Client: An aspartate sits on a helix among leucines and lysines in my target, the DUF1828 domain-containing protein from Companilactobacillus mishanensis. What suits that surface?

Target: MDEPEYLVFPFEIKDFGKIKMRLIRNKGMVTLSDEGKVQMYVKNNDISQSVISHFLEKYKVKQHGKELFVIVPENELKMAKDRLLQAILGILVN

Starting nanobody: QVQLVETGGGLVQPGGSLRLSCTASGFTVGDYWMTWYRQAPGKQRELVAVIDDDEGRTNYTDSVRGRFTISRDNTKNMVYLQMNSLKPEDTAVYYCNVLTSWSWGQGTQVTVSS

Predicted complex (target, then binder):
């Protein structure tokens, strides 16, 4: 069983911790996912879903259930990391 | 081609000030959260400051908070780091980048010594 691959951003966010993004590679495509941690924080802190929708649309981030993610070809991974991280920071840093 | 060119470093006494500049090309600075990193001899590169892409929200590592100010000028595609009350511990090569570090410039050396 392969170990999960994570990208970790070093800033600590109060009551959230460090931002981790799981990286999954499949047939030349890469998925970056927050594993639903942002929506758990949003629910616990009564953050409006309209705030979330704003940043998801701004940074072209998808949502399935509580999971926020991007799926891109591997050669686009560099910029996709910034897109997801920027969306997450936009939601978390009020 | 993404390029980041850092300037403005130098030798300064403790308590002094320096202003670092970062000229970006190959992308628009205003579309991204921008950062300053530094690397002291024998240490890992560490994130120092971040500025968001439109509202100018900033954050800093604790060791520089209140002394350093990140800013940017989107019309010139530039990012700045104003460093005040410099300490020997701030001695490092300073680099600008996006949050997840696409490409590294040569950096600019800051040396704080009496």

Consultant: The structures and the changes in binding all come from computation, not measurement. Each trial is compared with the reference, the best design so far. Numbering runs sequentially along each chain, without an antibody scheme.

Client: What about isoleucine in place of the binder's Val50 in CDR2, with leucine in place of Thr100 in CDR3?

Consultant: The starting design has no reliable pose, so its contacts are unknown. This variant is inferior by the score. It lacks a reliable pose too, so contacts cannot say why.

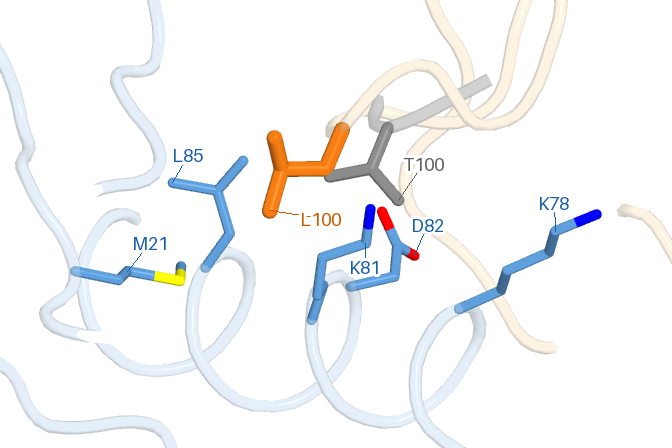
Leucine in place of Thr100, old side chain gray and new orange, with target Lys81, Asp82 and Leu85 among the residues in blue. Here and below, any dashes link polar atoms that lie close in one sampled model; the text counts only contacts that most of the models share.

Client: Serine in place of Val98 and tyrosine in place of Thr100, both in CDR3?

Consultant: Again there are no known contacts to start from. The variant is less likely to bind, by the model, and its placement stays too uncertain to interpret.

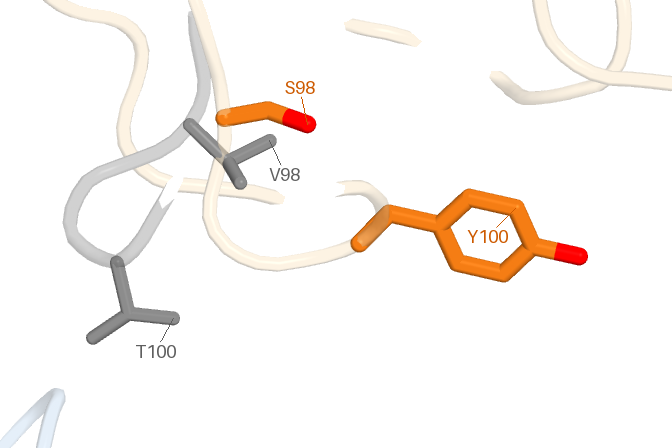
Serine in place of Val98 and tyrosine in place of Thr100, with the old binder overlaid on the new pose.

Client: Tyrosine in place of both Asp53 in CDR2 and Leu99 in CDR3?

Consultant: Neither original residue can be placed against the target. The pair is inferior by the score, with no dependable pose to explain it. The starting design remains the reference.

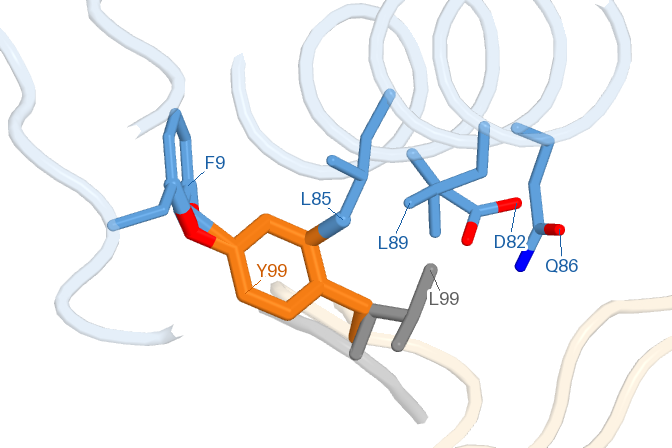
Tyrosine in place of Leu99, near target Phe9, Leu85 and Leu89.

Client: Serine in place of Gly30 in CDR1, and glycine in place of Ser101 in CDR3?

Consultant: Their earlier contacts are likewise unknown. This design is more likely to bind, by the model, and becomes the reference. A credible pose emerges, although neither new residue consistently touches the target. One or both may act through loop shape.

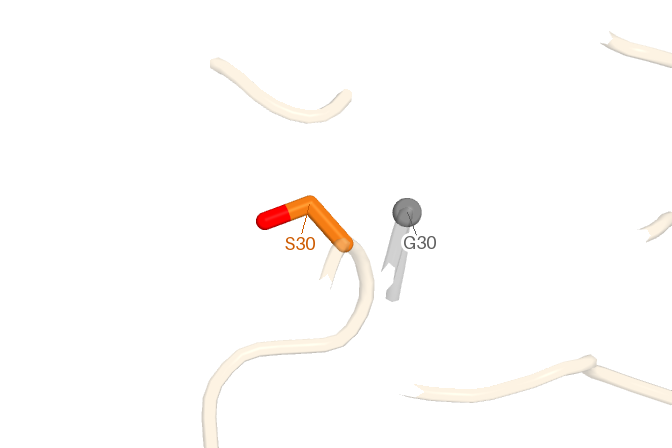
Serine in place of Gly30, with no target residue close enough to draw.

Client: Glutamate in place of Asp53, with phenylalanine in place of Leu99?

Consultant: Asp53 forms a salt bridge with target Lys58, and both hydrogen-bonds to and rests against target Tyr59. Leu99 lies against target Phe11, Leu85 and Leu89, its backbone bonding to Asp82. The variant is far inferior by the score and loses its defined pose. Both substitutions keep the chemical class but add size, so either may disturb a close fit.

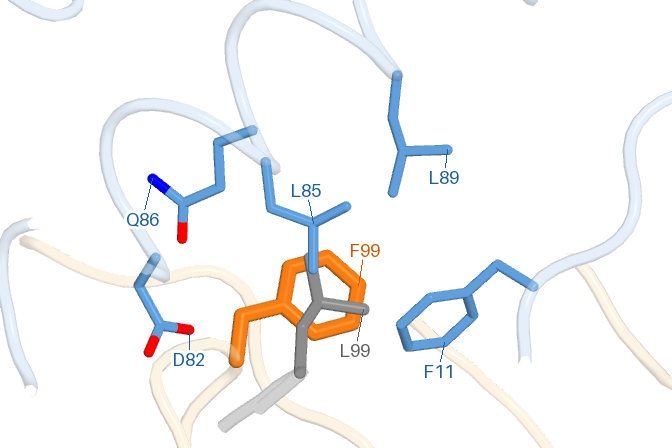
Phenylalanine in place of Leu99, overlaid on the earlier pose near target Phe11, Leu85 and Leu89.

Client: Tryptophan in place of Arg57 in CDR2?

Consultant: Arg57 has no lasting contact with the target. Tryptophan is superior by the score and is carried forward. It meets target Val93, probably burying hydrophobic surface, although binder Asp53 stops packing against target Tyr59.

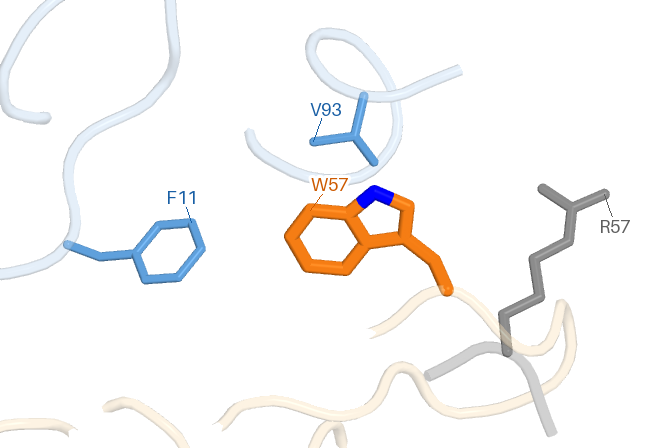
Tryptophan in place of Arg57, near target Phe11 and Val93.

Client: Asparagine in place of Thr100?

Consultant: Thr100 nestles against target Phe9, Lys81 and Asp82, hydrogen-bonding to the aspartate. By the model, binding becomes much less likely, and no clear pose remains. Asparagine is also polar, but may lack the right shape.

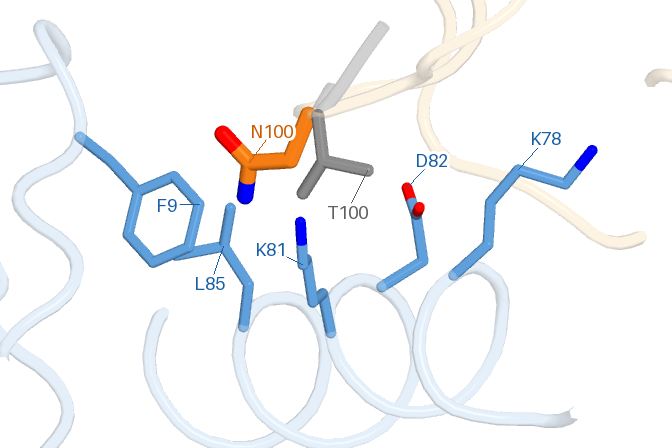
Asparagine in place of Thr100, overlaid on the earlier pose near target Phe9, Lys81 and Asp82.

Client: Histidine in place of Thr100?

Consultant: The threonine has those same contacts. Histidine is far inferior by the score and leaves the pose uncertain. Its ring may be too bulky here.

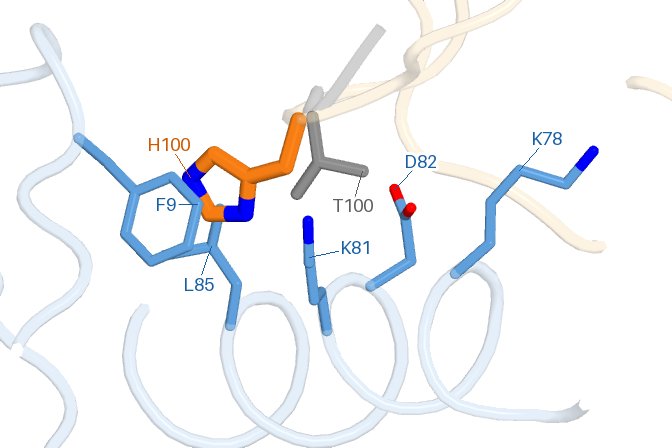
Histidine in place of Thr100, overlaid on the earlier pose near target Phe9, Lys81 and Asp82.

Client: Asparagine in place of Asp54 and phenylalanine in place of Asn59, both in the binder's CDR2?

Consultant: Asp54 only grazes target Lys58, and Asn59 has no regular target partner. The pair is superior by the score, and both join the reference. Asn54 still just brushes the lysine and Phe59 gains no steady partner, so contacts do not explain the gain.

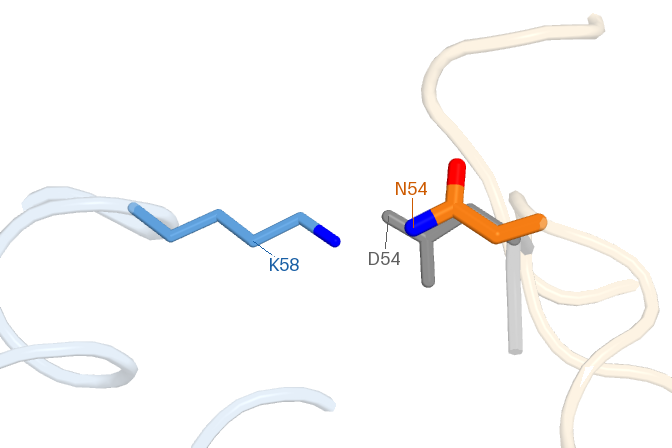
Asparagine in place of Asp54, near target Lys58.

Client: Isoleucine in place of Thr100?

Consultant: Here Thr100 touches target Phe9, Lys81, Asp82 and Leu85, bonding to Asp82 through both backbone and side chain. The variant is much less likely to bind, by the model, and cannot be placed reliably. Isoleucine keeps the branching but is larger and has no hydroxyl, and either could matter.

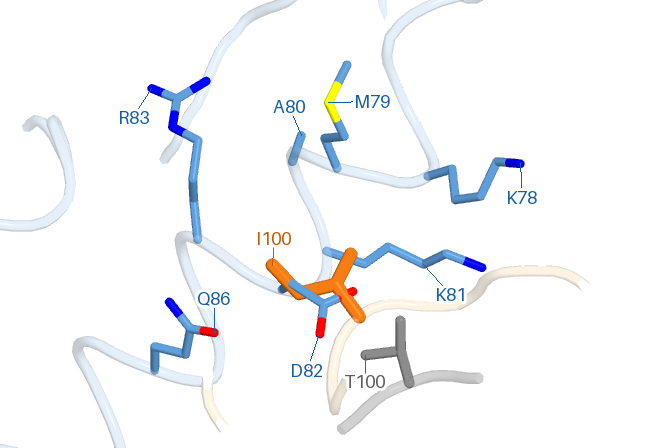
Isoleucine in place of Thr100, overlaid on the earlier pose near target Lys78, Lys81 and Asp82.

Client: Threonine in place of Tyr32 in CDR1, with isoleucine in place of Trp102 in CDR3?

Consultant: Both aromatics lean on target Asp82. Trp102 also hydrogen-bonds to it and touches target Lys78 and Met79. By the score this trial is far inferior, and no convincing pose survives. Smaller side chains probably cover the helix poorly, though neither substitution can be blamed alone.

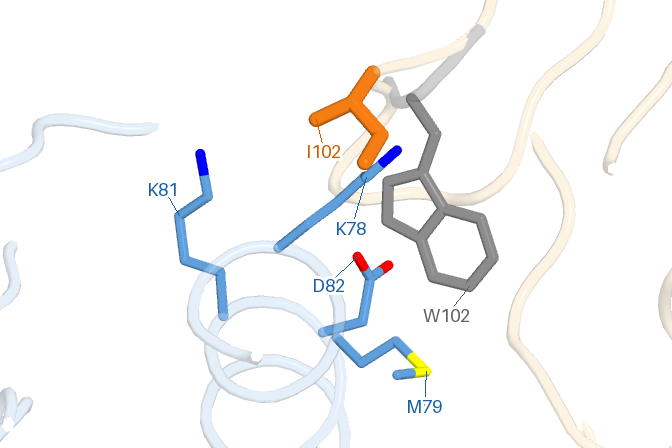
Isoleucine in place of Trp102, overlaid on the earlier pose near target Lys78, Met79 and Asp82.

Client: Isoleucine in place of Val50, with asparagine in place of Gly56, both in CDR2?

Consultant: Val50 only just reaches target Phe11, while Gly56 makes no consistent contact. The model rates this design more likely to bind, making it the reference. Ile50 now sits against Phe11, and Asn56 finds no stable partner. Elsewhere, the backbone of binder Asp31 gains a hydrogen bond to target Gln86, while binder Leu99 loses contact with target Phe11 and Gln86. Isoleucine's extra carbon plausibly fills a gap, but its effect is not isolated.

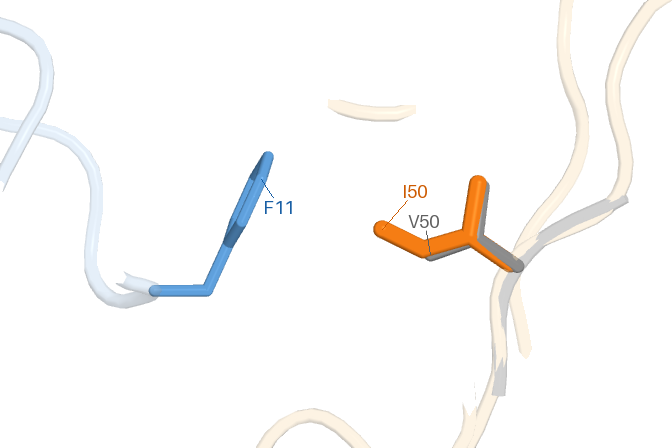
Isoleucine in place of Val50, near target Phe11.

Client: Glutamine in place of Thr100?

Consultant: Thr100 still touches target Phe9, Lys81 and Asp82, with both its bonds to the aspartate. Glutamine proves far inferior by the score, with no trustworthy pose. Its longer side chain may overshoot the spot the hydroxyl occupies.

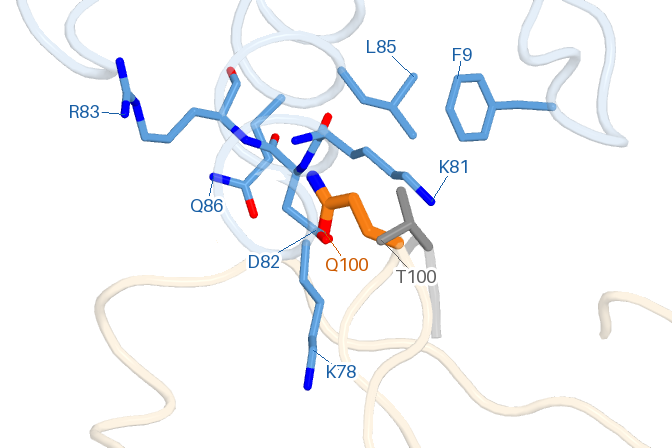
Glutamine in place of Thr100, overlaid on the earlier pose near target Phe9, Lys81 and Asp82.

Client: Phenylalanine in place of Trp57, and leucine in place of Trp102?

Consultant: Trp57 rests on target Val93. Trp102 covers target Lys78, Met79 and Asp82, hydrogen-bonding to Asp82 and the Lys78 backbone. Binding is much less likely, by the model. Phe57 keeps the valine contact, and Leu102 still touches Lys78 and Met79, but loses both bonds and its packing against Asp82. Binder Tyr32 picks up target Met79, while binder Asp31 loses its bond to target Gln86. Position 102 looks the likelier cause, though the pairing leaves that open.

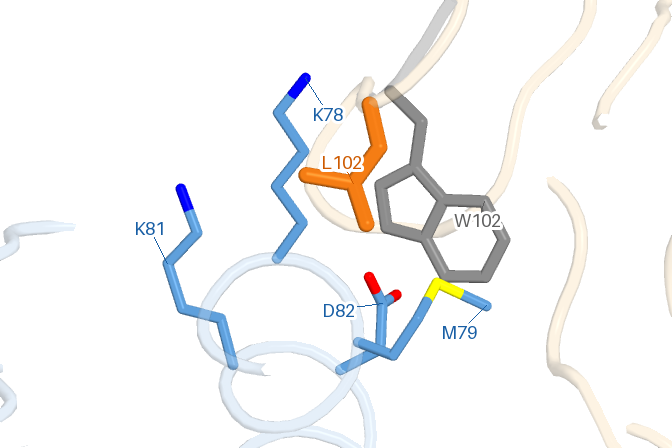
Leucine in place of Trp102, near target Lys78, Met79 and Asp82.

Client: Leucine in place of Ile50, with valine in place of Thr100?

Consultant: Ile50 meets target Phe11, and Thr100 has its usual contacts around target Asp82. The result is far inferior by the score, and the pose is unresolved. Valine nearly matches threonine's shape, which suggests the hydroxyl matters, but Leu50 may contribute too.

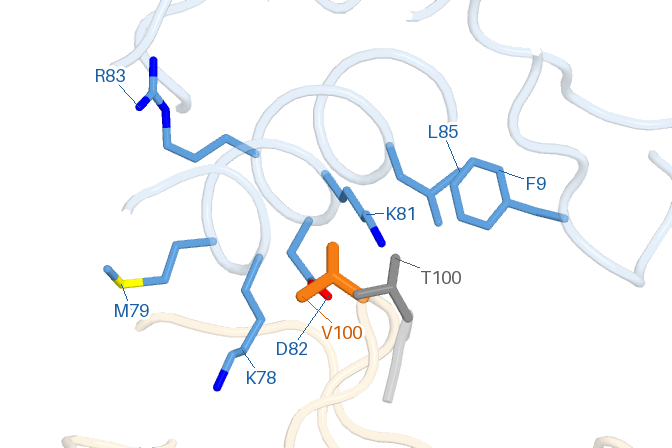
Valine in place of Thr100, overlaid on the earlier pose near target Phe9, Lys81 and Asp82.

Client: Serine in place of both Tyr32 and Thr100?

Consultant: Both touch target Asp82, with Thr100 bonding to it and also reaching Phe9 and Lys81. This variant is much less likely to bind, by the model. Ser100 keeps both bonds but packs only against Lys81, and Ser32 merely skims target Gln86. Binder Leu99 gains contact with Gln86, but it and binder Asp31 lose their backbone bonds to the target. The loss of threonine's methyl, tyrosine's ring or both may loosen the fit.

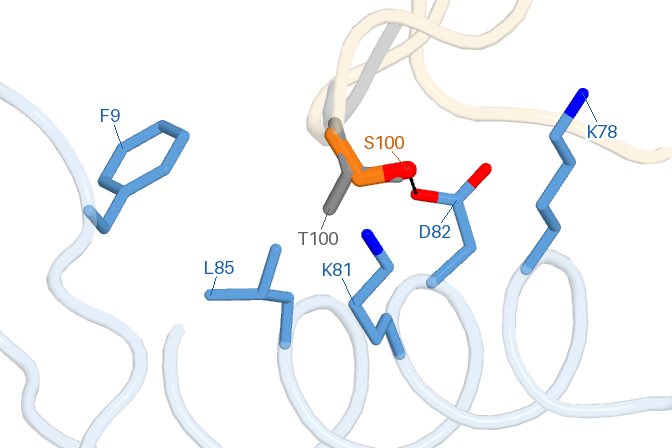
Serine in place of Thr100, near target Phe9, Lys81 and Asp82.

Client: Which design is best overall?

Consultant: The one carrying Ser30, Ile50, Asn54, Asn56, Trp57, Phe59 and Gly101. It is far superior to the start by the score, with a confidently predicted interface.

Its sequence: QVQLVETGGGLVQPGGSLRLSCTASGFTVSDYWMTWYRQAPGKQRELVAIIDDNENWTFYTDSVRGRFTISRDNTKNMVYLQMNSLKPEDTAVYYCNVLTGWSWGQGTQVTVSS

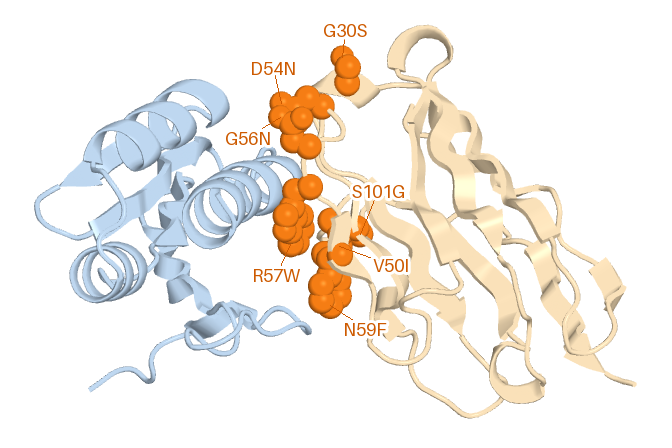
The whole complex, target pale blue and binder pale orange, with side chains that differ from the start as orange spheres.

Client: What does this target want from a binder?

Consultant: The predictions favor surrounding target Asp82 with hydrogen bonds from binder Thr100, Trp102 and the Leu99 backbone, with Tyr32 and Val98 packed alongside. Position 100 appears to need a small, branched side chain with a hydroxyl, and position 102 a broad ring that can donate a hydrogen bond.

They also favor hydrophobic cover nearby: binder Leu99 on target Leu85 and Leu89, binder Ile50 and framework Leu47 on target Phe11, and binder Trp57 on target Val93. Binder Trp33, never varied, spans target Gln86, Leu89 and Gly90. It and binder Asp53 hydrogen-bond to target Tyr59, and the short acidic side chain of Asp53 pairs with target Lys58.

The predictions argue against replacing Thr100 and, on evidence from paired substitutions only, against enlarging Asp53 and Leu99 or shrinking Tyr32 and Trp102.